The target is a putative pre-16S rRNA nuclease from a Candidatus Saccharibacteria bacterium: MTQREYILGIDYGAQRVGVAVAHEVARLPRPLQTLKNDGSLMQQLEVLVNQESVARIVVGVPRNMDGSSSEQSSACEAFANELGGRVDVPVQTFDETLSSVEAEAALKRIGKPYSKPDIDAMAASLILERYITEGANA

The starting nanobody, numbered sequentially along its chain rather than by an antibody scheme: EVQLQASGGGLVQPGGSLRLSCAASGITFSKYWMSWYRQAPGKQREVVATISRVGFAFYQDSVEGRFTISRDMAKNTVYLQMNSLKPEDTAVYFCNAYQLGKSGNDYWGQGTQVTVSS

A model of the two together, with the target as the first chain:
């Protein structure tokens, strides 16, 4: 049996889906890649779950500053529910207020050239960082 | 009051090493991404190395393999170990603390001069 030791973090968007990983024990999130949000998305995520030995998935759900839902938050929750029906590992949501502005700010502090897909992958990594430090406890 | 106190700069020969330190007070250190920036005369300030809240390090290409950023949560201090120094590393080095969010939670230390010269 493949030992599953990674958490997969997802930043779901209408056109692109950012993906990051962190080892359950080492807890060092890193950007992994960005996928197109098209008809192959779920199959690609199923492949990633196996390739990266994923034990569970965290989908970021953006909330307004007052905690209210938005069209985007509803889309993220629907995506998480659909993914949960496709994979054999737990899928959970994690409320967060991070924006593409904050993901880009983090990339600027790295000091390497980056593209818009890199922003999505970094957003997923920051979702995992917050989940690890603020939302997931033992 | 927030203070970031950088130290460890100096004059060193090419190929030499220096270790910069930046002690933070007045913030909850574990909530901050920490970075080292540098600024050479006549140039814009640029990021050199960054370390996340959980210790994952990122480097500018020109220093990767030569510089190591680290942080000590018990001492509220971030370090930059600088090995194999080159004349082009000559700059004033600044530490920066950044908390993710929409507010301007960016703090800067005073610079420490690093000079790499024969």
């Amino acid at each position: 049996m493949t030992q599953r030791e990674y958490i997969l973090g997802i930043d779901y968007g209408a056109q692109r889906v950012g993906v990051a990983v962190a080892h359950e024990v080492a807890r060092l999130p890193r950007p992994l890649q960005t996928l197109k949000n098209d008809g192959s998305l779920m199959q690609q995520l199923e492949v990633l779950v196996n390739q990266e030995s994923v034990a569970r998935i965290v989908v970021g759900v953006p909330r307004n500053m007052d905690g209210s839902s938005s069209e985007q938050s509803s889309a993220c929750e629907a995506f998480a529910n659909e993914l949960g029906g496709r994979v054999d590992v737990p899928v959970q949501t994690f409320d967060e207020t991070l924006s593409s502005v904050e993901a880009e700010a983090a990339l600027k502090r790295i000091g390497k050239p980056y593209s818009k897909p890199d922003i999505d992958a970094m957003a997923a990594s920051l979702i995992l960082e917050r989940y690890i430090t603020e939302g997931a406890n033992a | 009051e927030v203070q970031l106190q950088a130290s460890g700069g100096g004059l060193v020969q090419p190929g030499g090493s220096l270790r910069l330190s930046c002690a933070a007070s007045g913030i909850t250190f574990s909530k901050y991404w920490m970075s080292w920036y540098r600024q050479a005369p006549g140039k814009q300030r640029e990021v050199v190395a960054t370390i996340s809240r959980v210790g994952f390090a990122f480097y500018q290409d020109s220093v990767e393999g030569r510089f190591t950023i680290s942080r000590d949560m018990a001492k509220n201090t971030v370090y930059l170990q600088m090995n194999s120094l080159k004349p082009e590393d000559t700059a004033v080095y600044f530490c920066n603390a950044y908390q993710l969010g929409k507010s301007g939670n960016d703090y800067w230390g005073q610079g420490t001069q690093v000079t790499v010269s024969s």

All structures and outcomes here were computed, not measured.

## Thr50→Trp and Phe58→Met

With Thr50→Trp and Phe58→Met in the nanobody's CDR2, predicted binding got worse than in the starting design, our initial running best. Thr50 had rested against the target's helical Arg109 and hydrogen-bonded to its backbone, while Phe58 had covered target Ile110 and Met122. The mutant could not be placed reliably. Tryptophan may have been too bulky, or methionine a poor stand-in for a flat ring, but the pairing left this open.

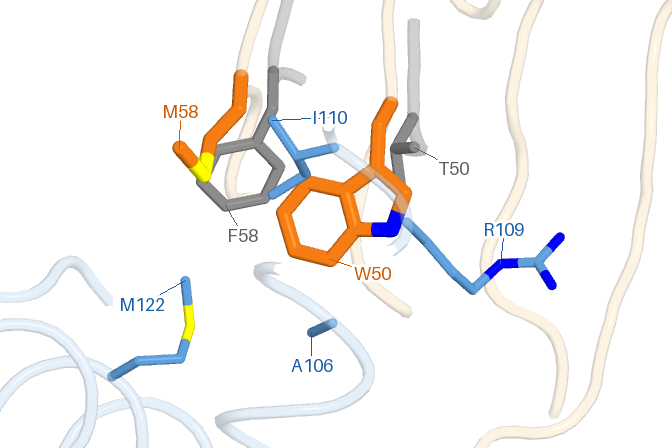
Thr50→Trp and Phe58→Met near target Arg109, Ile110 and Met122, with old side chains gray, new ones orange and target residues blue. These views use one predicted model apiece and draw its polar contacts as dashes; a bond that most other predictions lack is treated as absent in the text.

## Gly55→Ala and Phe56→Asp

After Gly55→Ala and Phe56→Asp, also in CDR2, predicted binding deteriorated versus the running best. Gly55 had only grazed target Leu28, and Phe56 had lain against Arg30 on a target strand. Aspartate might seem a natural partner for arginine, but it gives up the broad surface of a ring. That loss could have mattered, as could the glycine's flexibility; no trustworthy pose emerged to decide it.

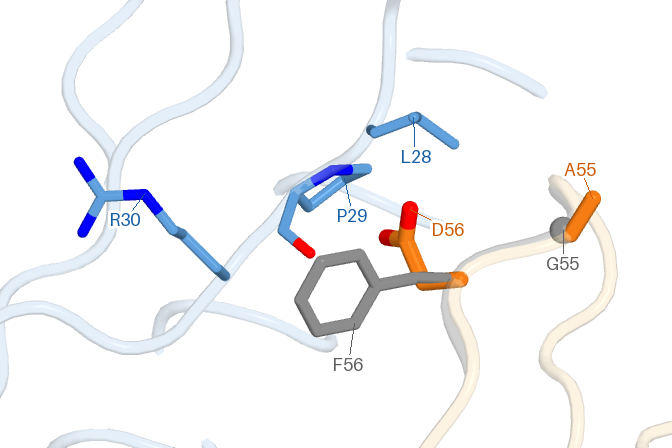
Gly55→Ala and Phe56→Asp laid onto the earlier design's pose, beside target Leu28, Pro29 and Arg30.

## Phe56→Met and Leu100→Lys

Phe56→Met and Leu100→Lys together pushed predicted binding downward. Besides removing the ring next to target Arg30, this put a charge in CDR3 where leucine had met the target's helical Leu126. Lysine seems a poor match for that hydrophobic contact, although the mutant's placement was uncertain and neither substitution was isolated.

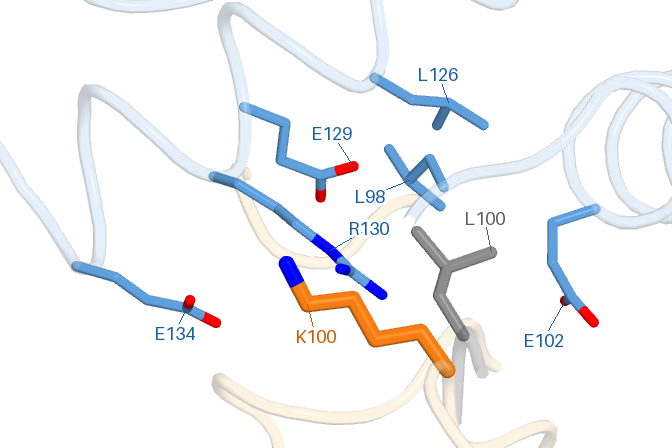
Leu100→Lys laid onto the earlier design's pose, with target Glu102, Leu126 and Arg130.

## Phe56→Leu

Predicted affinity after Phe56→Leu alone was essentially unchanged. Leucine leaned on target Arg30 as phenylalanine had, so an aromatic ring was apparently dispensable there. The nanobody's Arg53 also came near the like-charged target Arg130. With no gain, the starting design remained the running best.

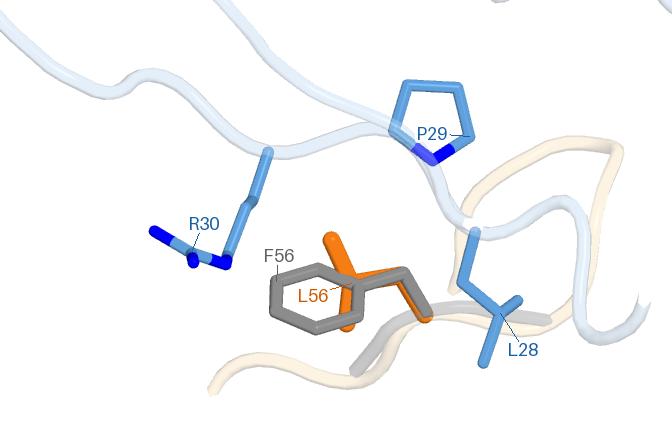
Phe56→Leu beside target Leu28, Pro29 and Arg30.

## Ser52→Lys

Incorporating Ser52→Lys in CDR2 sharply reduced predicted affinity. The serine had made only glancing contact with the target's helical Glu129, and on paper a lysine could form a salt bridge there. Yet the mutant found no convincing pose. I suspect there was too little room for a long, charged side chain.

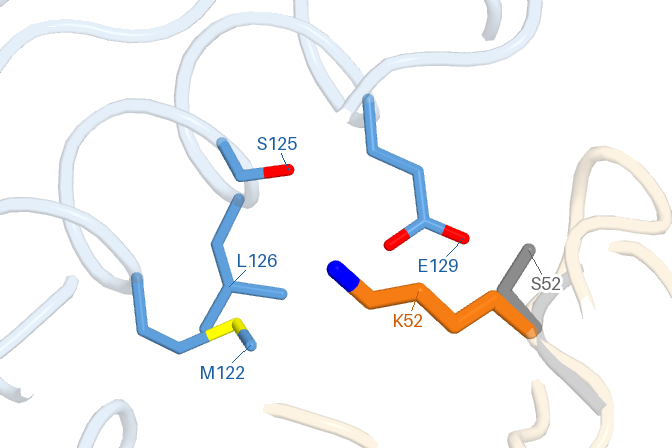
Ser52→Lys laid onto the earlier design's pose, near target Met122, Leu126 and Glu129.

## Thr50→Asp and Gly55→Val

The mutant carrying Thr50→Asp and Gly55→Val was predicted to associate less readily than the running best. It gave up the threonine that held the backbone of target Arg109 and added a branched side chain near target Leu28. No dependable pose resulted. Aspartate cannot normally donate a hydrogen bond as threonine does, which may have mattered, but valine could equally have strained the loop.

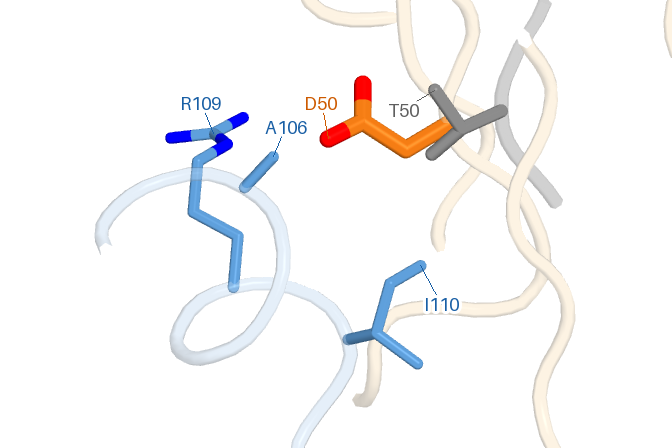
Thr50→Asp beside target Ala106, Arg109 and Ile110.

## Arg53→Ser and Gly55→Glu

When it came to Arg53→Ser and Gly55→Glu in CDR2, predicted binding stayed about where it was, and neither was kept. Arg53 had lain against target Glu129, bonding to it through the nanobody backbone, and had hydrogen-bonded to target Thr133. Serine retained the backbone bond and offered its hydroxyl to Glu129, but lost Thr133. Glu55 merely brushed target Leu28, so glycine was evidently not essential, at least in this pairing.

Elsewhere, the nanobody's Leu100 reached target Arg130 and its Ser103 hydrogen-bonded to target Glu102, while its Thr50 stopped pressing against target Arg109. These shifts may have cancelled out.

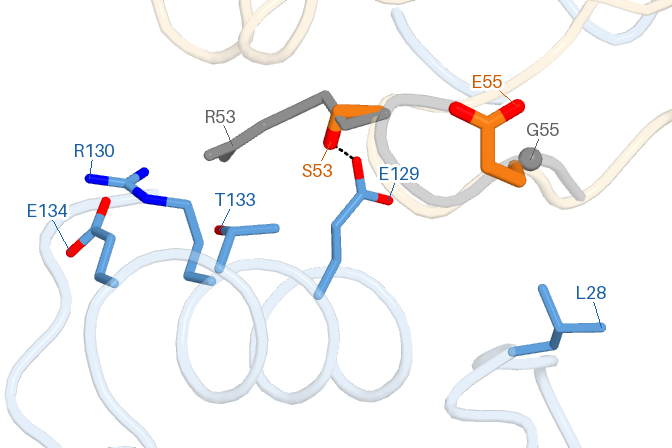
Arg53→Ser and Gly55→Glu with target Leu28, Glu129 and Thr133.

## Ser52→Leu

With Ser52→Leu, predicted binding fell below the running best. This put an uncharged, hydrophobic group where serine had skimmed target Glu129, and again the complex could not be modelled with confidence. Lysine's charge therefore seemed unlikely to be the whole problem at this position; size or the missing hydroxyl could explain both results.

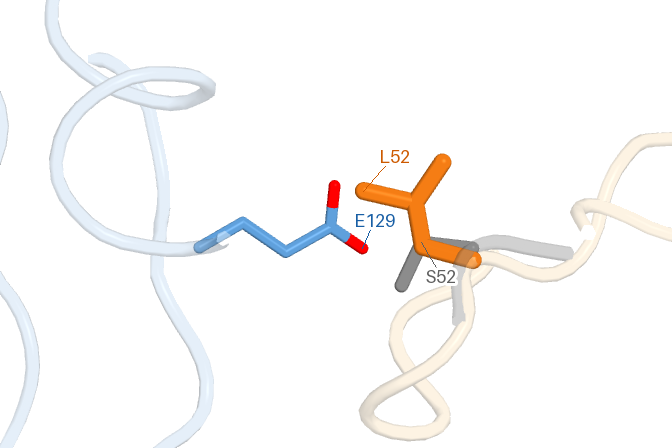
Ser52→Leu beside target Glu129.

## Ser52→Tyr

Ser52→Tyr drove predicted binding down. Tyrosine offered a hydroxyl near target Glu129, but on the end of a large ring, and the pose was unreliable. Charged, aliphatic and aromatic replacements had now all lost ground, suggesting that the serine's small size mattered more than its faint contact.

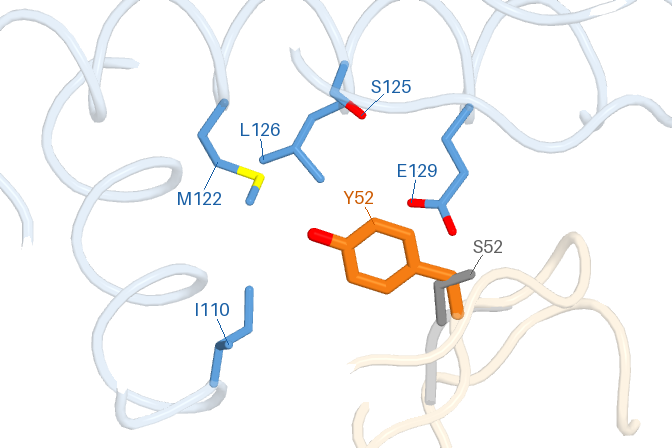
Ser52→Tyr among target Ile110, Met122, Leu126 and Glu129.

## Tyr98→Arg and Leu100→Gly

Predicted affinity after Tyr98→Arg and Leu100→Gly in CDR3 was greatly reduced. Tyr98 had lain against target Arg109, which also formed a salt bridge with the nanobody's Asp106. Arginine would bring a like charge to that spot, while glycine would remove the side chain covering target Leu126. Either could explain the loss, and the model settled on no credible arrangement.

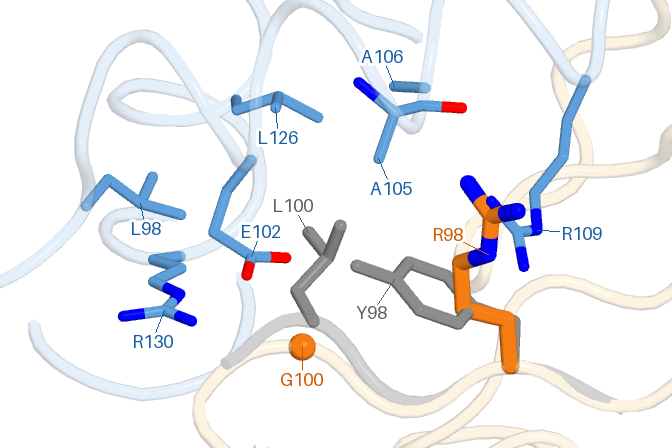
Tyr98→Arg and Leu100→Gly laid onto the earlier design's pose, near target Ala105, Arg109 and Leu126.

## Trp33→His and Tyr59→Gln

Introducing Trp33→His in CDR1 and Tyr59→Gln in CDR2 lowered predicted affinity. Trp33 had done double duty, contacting target Ala106 and Leu126 while hydrogen-bonding to target Glu129; Tyr59 had scarcely reached target Lys112. The smaller, more polar histidine is my likelier suspect, though the paired substitutions and a doubtful pose prevented a firm assignment.

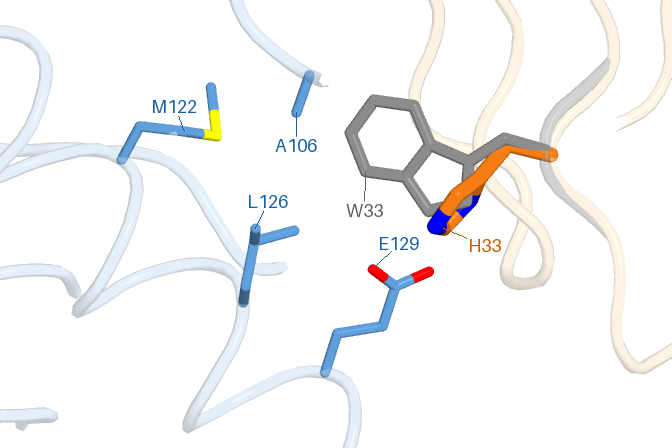
Trp33→His laid onto the earlier design's pose, with target Ala106, Met122, Leu126 and Glu129.

## Tyr98→Arg and Leu100→Ile

The Tyr98→Arg and Leu100→Ile mutant was predicted to associate far less readily than the running best. It too lacked a reliable pose, even though isoleucine preserved hydrophobic bulk for target Leu126. Both mutants containing Arg98 had now suffered heavily, which pointed toward repulsion from target Arg109 or loss of the tyrosine ring.

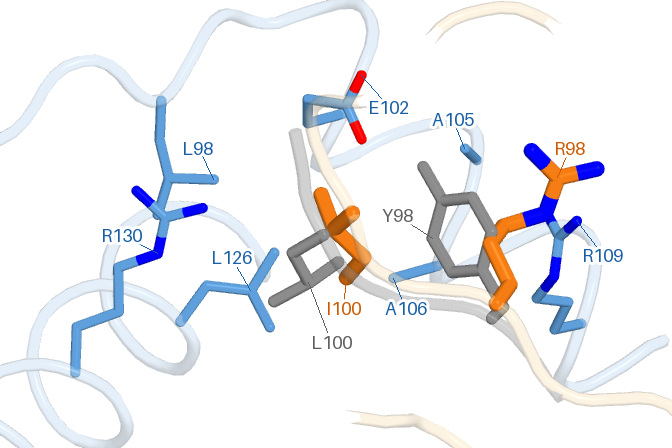
Tyr98→Arg and Leu100→Ile laid onto the earlier design's pose, near target Ala106, Arg109 and Leu126.

## Leu100→Ile and Ser103→Asp

With Leu100→Ile and Ser103→Asp in CDR3, predicted binding got much better, and this mutant became the running best. Ile100 sat against target Leu126 just as leucine had, and position 103 made no persistent target contact as either serine or aspartate. The nanobody even lost the packing of Thr50 against target Arg109 and the backbone bond from Arg53 to target Glu129.

The contacts thus did not explain the gain. A better-organized CDR3 is possible, but neither substitution could be credited alone. The result did strengthen the case against Arg98 in the previous mutant.

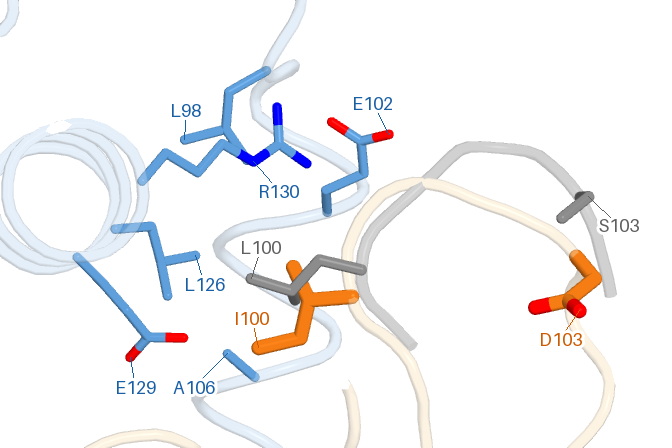
Leu100→Ile and Ser103→Asp with target Glu102, Ala106, Leu126 and Arg130.

## Lys102→Arg

On this new background, Lys102→Arg in CDR3 left predicted binding steady versus the running best. The lysine had hardly touched the target's Glu102, whereas the arginine hydrogen-bonded to it through the nanobody backbone. That bond made no use of the new side chain and brought no evident benefit, so lysine stayed.

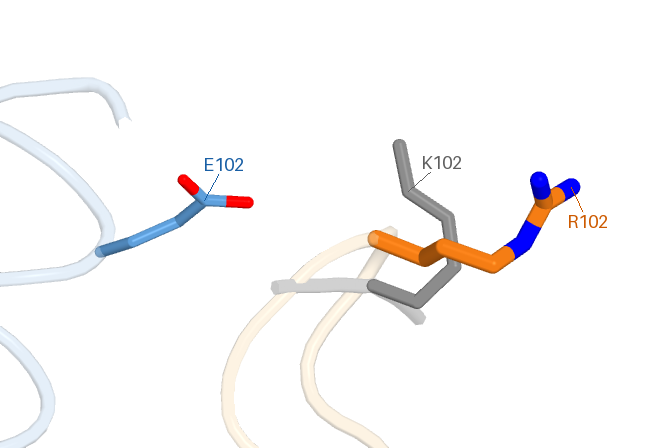
The nanobody's Lys102→Arg beside target Glu102.

## Phe58→Tyr

Phe58→Tyr moved predicted binding upward, and it was kept. Tyrosine preserved the ring's contact with target Ile110, and the nanobody's framework Gln60 gained a hydrogen bond to the backbone of that same residue. The added hydroxyl had no identified target partner, so the benefit may have come indirectly, through a small adjustment of the neighboring chain.

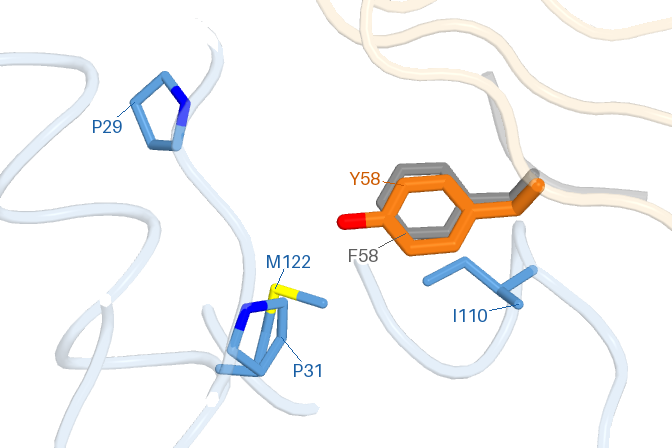
Phe58→Tyr near target Pro29, Pro31, Ile110 and Met122.

## The resulting design

The best design overall carried Phe58→Tyr, Leu100→Ile and Ser103→Asp: EVQLQASGGGLVQPGGSLRLSCAASGITFSKYWMSWYRQAPGKQREVVATISRVGFAYYQDSVEGRFTISRDMAKNTVYLQMNSLKPEDTAVYFCNAYQIGKDGNDYWGQGTQVTVSS

It was predicted to bind far better than the start, although its modelled interface was only moderately confident.

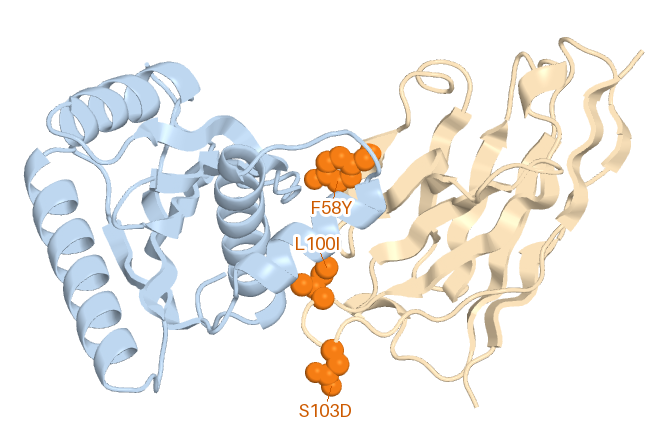
The whole final complex, with the target pale blue, the nanobody pale orange and the side chains that differ from the start as orange spheres.

## What this target wants

The predictions favored hydrophobic cover for the target's helical Ala106, Ile110, Met122 and Leu126. The nanobody's Trp33 spanned all of these in the final model and hydrogen-bonded to target Glu129. An aliphatic Ile100 met target Ala106 and Leu126, and an aromatic Tyr58 met target Ile110. The nanobody's Asp103 belonged to the favored combination, though its role remained unexplained.

Target Arg109 was the other focus, held by the nanobody's aromatic Tyr98, acidic Asp106, small polar Thr50 and hydrophobic Val47. Along the adjoining target loop, the nanobody's Asp61 formed a salt bridge with Lys112, and its Gln60 bonded to the backbone of Ile110 and Gly111. The edges looked more forgiving: nanobody position 56 accepted phenylalanine or leucine against target Arg30, and Arg53, finally paired with target Glu134, had been replaceable by serine alongside Glu55.

Above all, the predictions favored keeping nanobody position 52 small and avoiding arginine at 98. More tentatively, since these came only in pairs, they argued against tryptophan or aspartate at 50, histidine at 33, and lysine or glycine at 100. Placing an opposite charge near a charged target residue was not enough; the predictions favored conservative substitutions that preserved the existing fit.